Student: The target is the polymerase beta nucleotidyltransferase domain-containing protein from Bacteroidota.

Target sequence: MQLLQTHINQLTQACRAHQVEELYAFGSILTDKFTDESDVDLIVSIEANDPMDYAEHYFELKFEIERILDRGIDLLEAKAVKNPLFEKVVNQEKRVVYAKENKRVA

Starting binder: QYDYEKIKKYFKEAAVRLFKKFKGHKHVPDEFKKISIDELEDLVDKWFKDFKKKGQFSEEDFAVFLIDAFLDLFRELKQ

This is the structural model for those sequences.
Amino acid sequence: MQLLQTHINQLTQACRAHQVEELYAFGSILTDKFTDESDVDLIVSIEANDPMDYAEHYFELKFEIERILDRGIDLLEAKAVKNPLFEKVVNQEKRVVYAKENKRVA
Amino acid sequence: QYDYEKIKKYFKEAAVRLFKKFKGHKHVPDEFKKISIDELEDLVDKWFKDFKKKGQFSEEDFAVFLIDAFLDLFRELKQ
Repeated sequence: MQLLQTHINQLTQACRAHQVEELYAFGSILTDKFTDESDVDLIVSIEANDPMDYAEHYFELKFEIERILDRGIDLLEAKAVKNPLFEKVVNQEKRVVYAKENKRVA
Repeated sequence: QYDYEKIKKYFKEAAVRLFKKFKGHKHVPDEFKKISIDELEDLVDKWFKDFKKKGQFSEEDFAVFLIDAFLDLFRELKQ
């Protein structure tokens, strides 16, 4: 988790730039088994009305986070997670990295 | 009652726009940059046939499927 906290300002800016509602970390980064060779496991919820905009935000966010963390990531989409056993494990172990405040912006 | 030809055309347009954006990124394999628009549209035809077999037709399902298709393509080109 220290890796994400070290870069939290850049990660927050990337999330805001790509209409992220929520970003979670899960997997080895939350444990003592995380190494310099580990990929970072993230789950993202992106709000975009147009599927094209959604896909663009997904890939631009993935590439930007990989640049910020200087390593590969596995970026799962929250809406694509349909396996109940996997979802249960992730929900028990995930930690919030970013959450958009639920405010209207005028 | 879906209009598959309109949906496939939208899918091709989305894939072409993403393809053009990806050509400027460092993390995209060089082999991806060599794909022609005609080749990309042929790939989309194949991807769309698989998508139809699954019976998933919401706009959100299209975006998820398109993302997975490009991620699979990147992985294949990196070997």

All structures and binding outcomes here are computed predictions, not laboratory measurements.

Binder L18 touches target A55 and E56, and binder K21 also touches that glutamate. Would L18D with K21Y likely compromise the binder's hold?

Tutor: Yes, the predicted hold is far weaker. The mutant has no reliable placement, so its contacts are unknown. Burying a charge in place of leucine near an acidic target residue may be costly, though either replacement could be responsible.

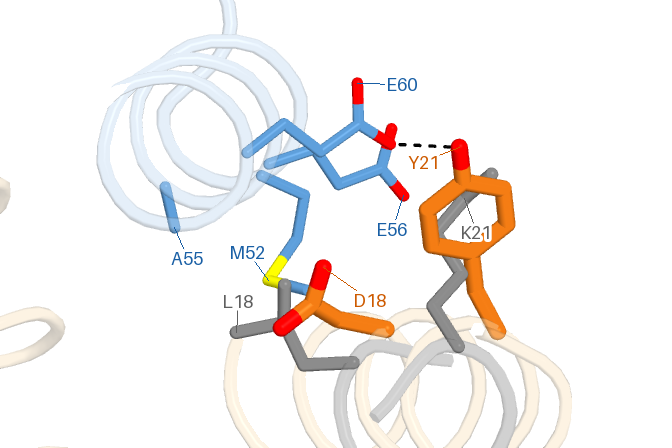
L18D and K21Y near target M52, A55, E56 and E60, with old side chains gray, new ones orange and target residues blue. These views use one predicted model apiece and draw its polar contacts as dashes; the text goes by what most predictions agree on, which may be fewer bonds.

Student: Binder I67 rests against target Y54, A55, Y58 and F59. Estimate whether I67Y, with K21N beside target E56, improves, impairs or maintains binding.

Tutor: It likely impairs binding greatly, and no dependable bound arrangement emerges. Tyrosine may be too bulky for that aromatic patch, but its effect is not isolated.

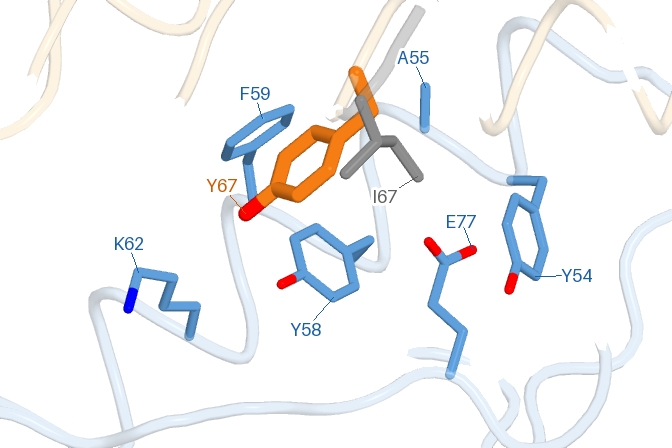
I67Y laid onto the earlier design's pose, with target Y54, A55, Y58, F59, K62 and E77.

Student: Binder H27, in a loop, touches target F63, while binder D68 lies near the similarly charged target E77. Following H27Q and D68Q, how does the binder compare with the parent sequence?

Tutor: It is predicted to bind better, and both replacements carry forward. Binder Q27 still touches target F63 and hydrogen-bonds to its backbone, while binder Q68 has no consistent partner here. The added bond and relief from charge repulsion could both help.

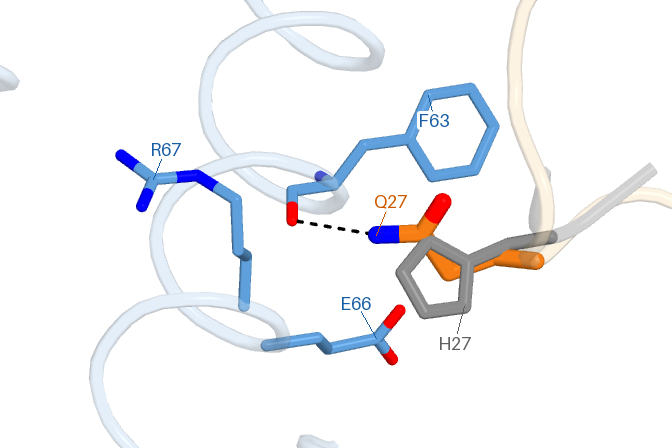
H27Q with target F63, E66 and R67.

Student: Binder R17 touches target M52 and forms salt bridges with target D53 and E56. Binder I67 now reaches target E77 as well as the aromatic patch. With R17W and I67M, does the binder become less sticky?

Tutor: Yes, far less sticky in the prediction, with no trustworthy placement. Tryptophan cannot make those salt bridges, and flexible methionine may fit the patch less well than a branched side chain.

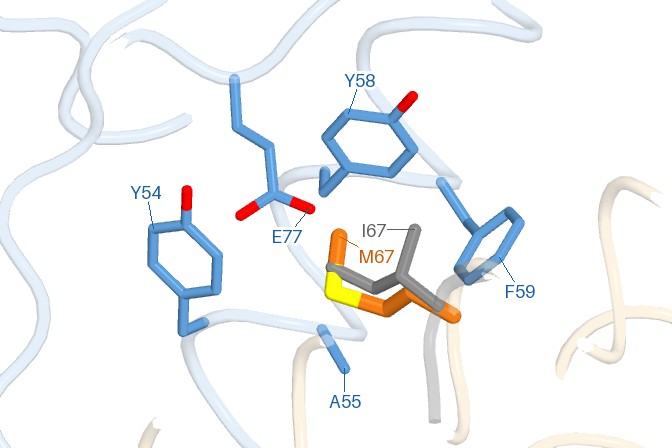
I67M with target Y54, A55, Y58, F59 and E77.

Student: Binder E60 only grazes target K79. Does E60Y, with I67S at the aromatic patch, improve affinity?

Tutor: No, predicted affinity drops sharply, and the binder's position is uncertain. Small, polar serine probably leaves the hydrophobic surface poorly covered, although the tyrosine may contribute.

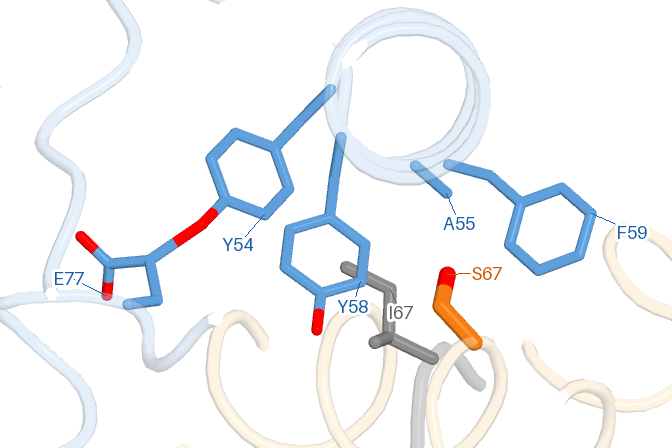
I67S with target Y54, A55, Y58, F59 and E77.

Student: Binder A63 touches target P51 and Y54, one turn along the fourth helix from binder I67 and its patch. What do A63M and I67V do to the strength of the complex?

Tutor: They strengthen the modelled complex and join the parent sequence. Binder M63 keeps alanine's contacts and adds target D50 and K79, while binder V67 retains all of isoleucine's partners. Methionine's reach plausibly helps, with valine preserving a branched hydrophobic fit.

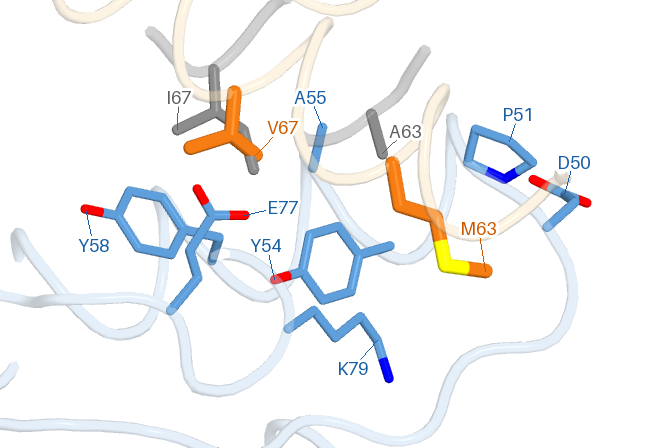
I67V and A63M with target D50, P51, Y54, A55, Y58, E77 and K79.

Student: Binder V28 meets target F63, and binder L71 lies against target Y58, F59 and K62. Would V28L with L71F likely compromise the hold?

Tutor: Yes, it is expected to loosen severely. No credible binding arrangement appears. Both side chains grow, so crowding at either site is a possible cause.

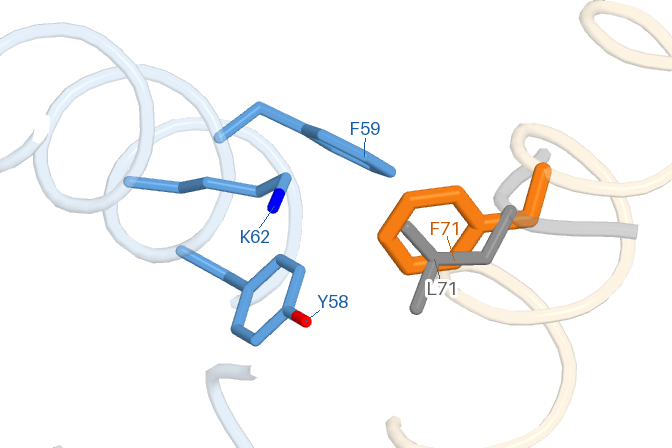
L71F with target Y58, F59 and K62.

Student: Binder A14 touches target M52, and binder Q27 hydrogen-bonds to target E66 and the backbone of target F63. Estimate how A14L with Q27Y affects binding.

Tutor: It likely impairs binding. The leucine still touches target M52 and the tyrosine target F63, but both hydrogen bonds vanish, as does the salt bridge from binder R17 to target E56. Those losses may explain the decline.

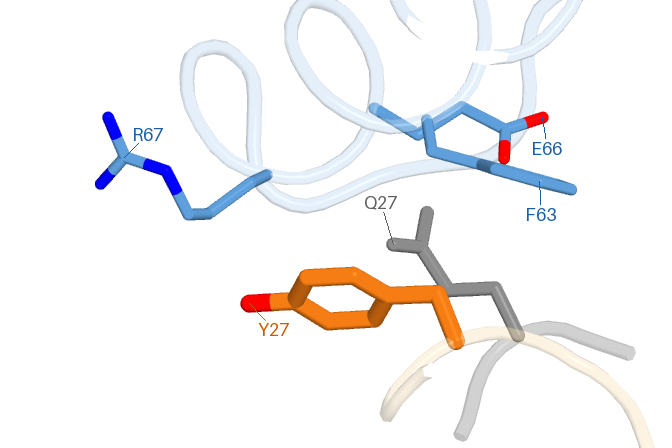
Q27Y with target F63, E66 and R67.

Student: Binder R17 touches target M52 and pairs with target D53 and E56, while binder L66 contacts target A55. Following R17H and L66F, how does the mutant compare with the parent sequence?

Tutor: It is predicted to bind worse. Histidine keeps target M52 and phenylalanine keeps target A55, but arginine's salt bridges disappear. A new one from binder K21 to target E56 apparently fails to compensate.

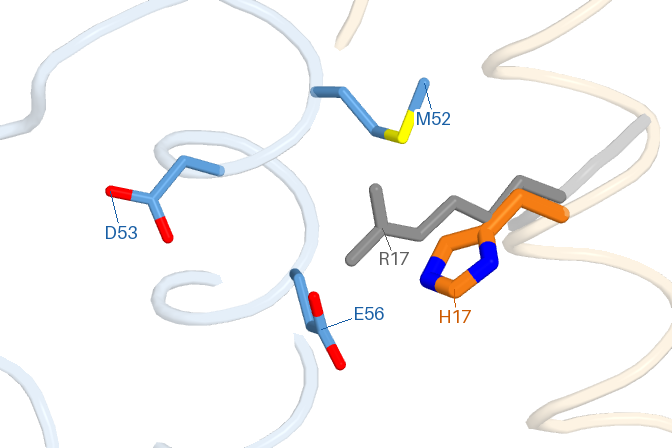
R17H with target M52, D53 and E56.

Student: Binder E31 has no regular target contact, and binder E60 now forms salt bridges with target K79 and K82. With E31K and E60D, does the binder become less sticky?

Tutor: No, it is predicted to be much stickier, and this becomes the parent sequence. Binder K31 stays off the target, and binder D60 pairs only with target K79. Binder F11 gains target P51 and binder V64 gains target Y54, while some other contacts go. A shorter acid might let the helices settle differently, but the contacts do not explain so large a gain.

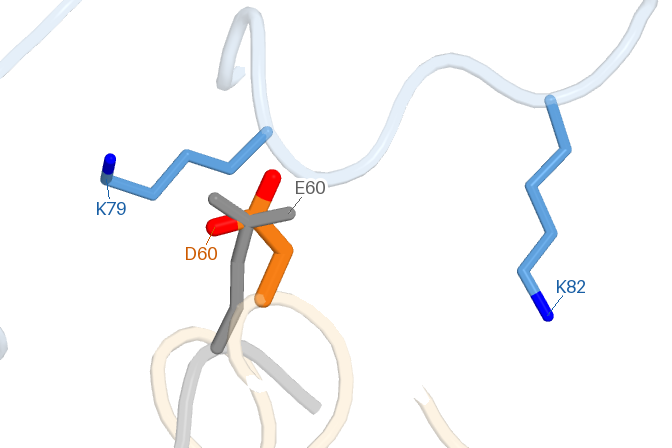
E60D with target K79 and K82.

Student: Binder E59 lacks a lasting target partner, and binder D60 pairs with target K79. Does E59T with D60E improve affinity?

Tutor: No, computed affinity drops. The threonine touches target P51 and the glutamate keeps the salt bridge, but binder F11 and V64 lose target P51 and Y54, respectively. That suggests the surrounding fit matters beyond the charge pair.

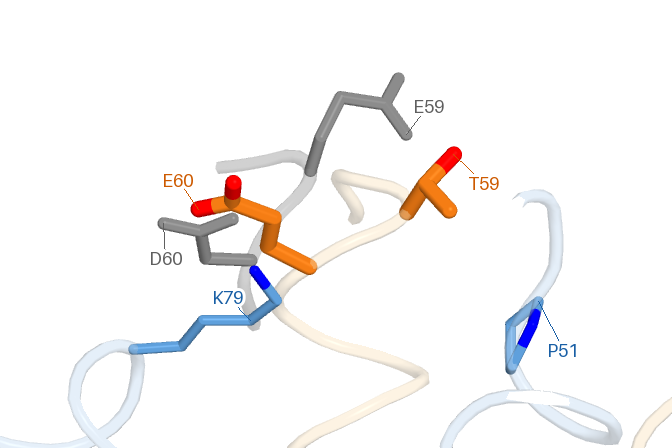
D60E and E59T with target P51 and K79.

Student: Neither Y2 nor E59 of the binder consistently meets the target. What do Y2M and E59T do to the strength of the complex?

Tutor: They weaken it in the prediction. Binder M2 makes no lasting contact, and binder T59 touches target P51. Binder F11 and V64 lose the same contacts again, perhaps reflecting a less favorable seating.

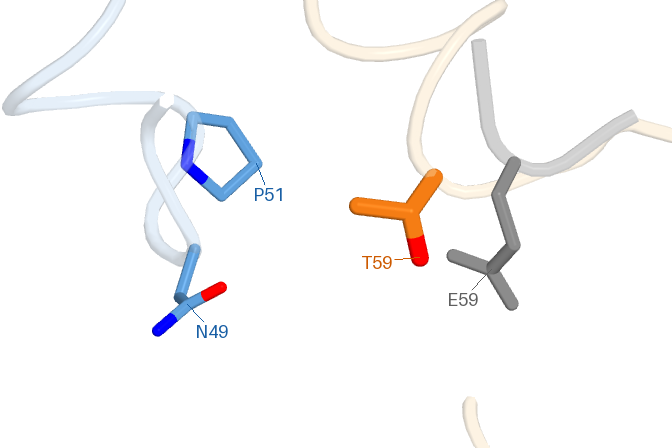
E59T with target N49 and P51.

Student: Binder D30 also lacks a target partner. Would D30E with E59T likely compromise the hold?

Tutor: Unlikely; the predicted hold stays about the same, and the parent sequence is retained. Neither new residue engages the target, and binder F11 and V64 keep their contacts. E59T therefore seems tolerable in some settings.

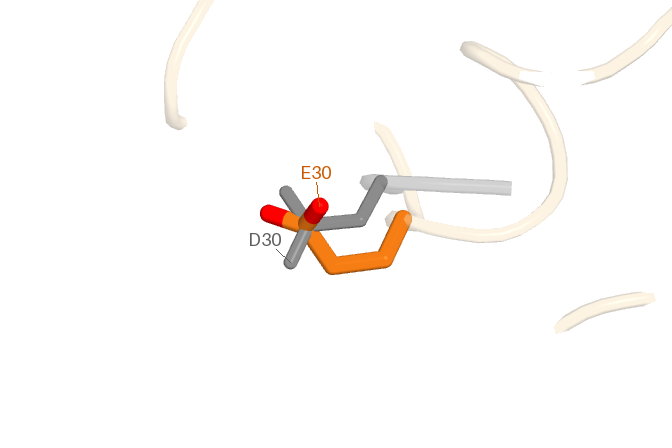
D30E, with no target residue close enough to be drawn.

Student: Binder Y10 touches target P51 and hydrogen-bonds to the backbone of target M52. Binder F22 covers target E56, F59, E60 and F63. Estimate the effect of Y10Q with F22E.

Tutor: It likely impairs binding badly. Binder Q10 touches target M52 without the hydrogen bond, and binder E22 falls out of contact. Glutamate probably suits that aromatic and acidic surface poorly, though both replacements remove interactions.

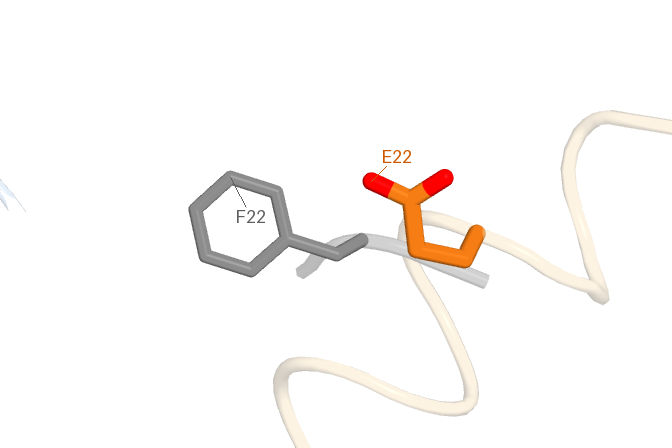
F22E, with the old binder laid onto the new pose and no target residue close enough to be drawn.

Student: Binder K33 and L40, in the second and third helices, make no sustained target contact. Following K33A and L40V, how does the mutant compare with the parent sequence?

Tutor: It is predicted to bind comparably and is not carried forward. Both positions remain off the interface, which probably explains the tolerance.

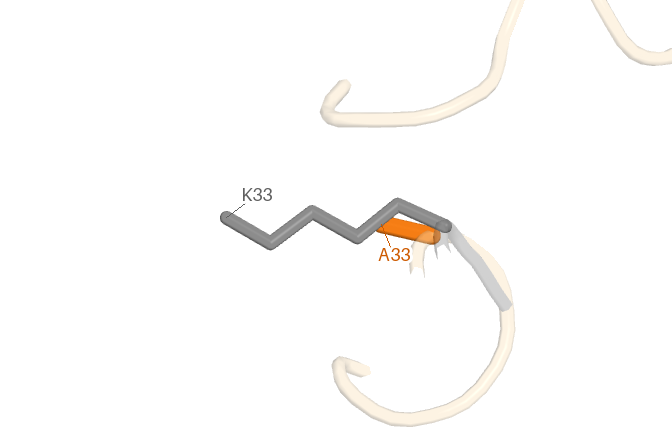
K33A, with no target residue close enough to be drawn.

Student: Binder Y10 holds target P51 and the backbone of target M52, and binder R17 now touches only that methionine. With Y10P and R17K, does the binder become less sticky?

Tutor: Yes, much less sticky, as modelled. The lysine keeps target M52, but the proline loses both of tyrosine's interactions and may also distort the first helix.

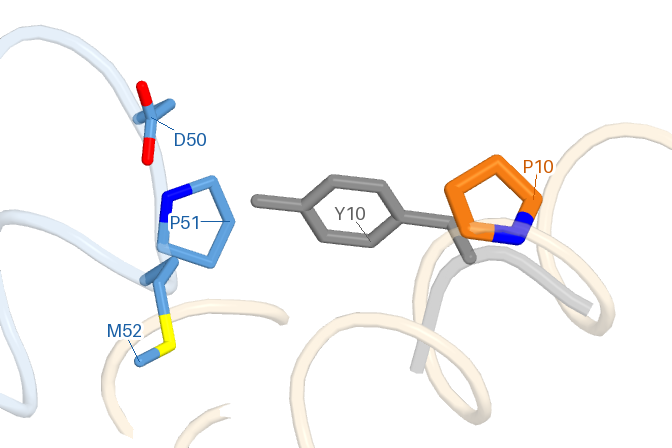
Y10P with target D50, P51 and M52.

Student: Which design is best overall?

Tutor: The one carrying H27Q, E31K, E60D, A63M, I67V and D68Q. It is predicted to bind far better than the start, with a confidently modelled interface.

Final binder: QYDYEKIKKYFKEAAVRLFKKFKGHKQVPDKFKKISIDELEDLVDKWFKDFKKKGQFSEDDFMVFLVQAFLDLFRELKQ

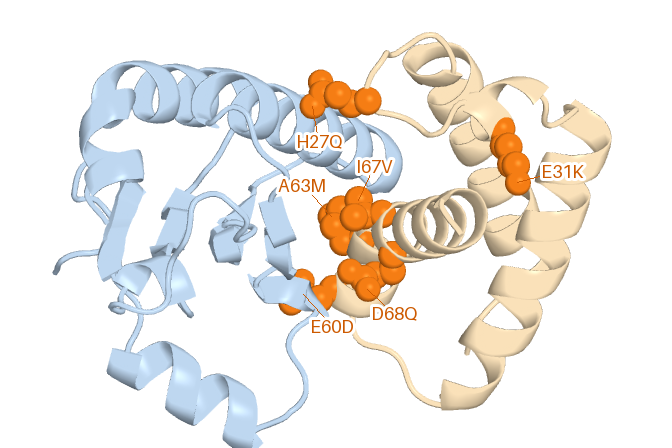
The whole final complex, with the target pale blue, the binder pale orange and side chains that differ from the start as orange spheres.

Student: What does this target want from a binder?

Tutor: The predictions favor a hydrophobic center edged with polar partners, though paired replacements leave individual credit uncertain. On the binder's fourth helix, long M63, compact V64 and V67, and L71 cover the target surface formed by P51, Y54, Y58 and F59. On the first helix, they favor tyrosine at 10 for its backbone hydrogen bond, leucine at 18, and an aromatic ring at 22 against target F59 and F63.

At the edges, they favor positive binder residues at 17 and 21 near the target's acids, hydrogen-bonding glutamine at 27, and a short acid at 60 facing target K79. Neutral binder Q68 hydrogen-bonds to target E77 in the final model.

They argue against combinations that put acids at binder positions 18 or 22, remove tyrosine 10, enlarge 28 and 71 together, or replace the branched hydrophobic residue at 67 with tyrosine, methionine or serine.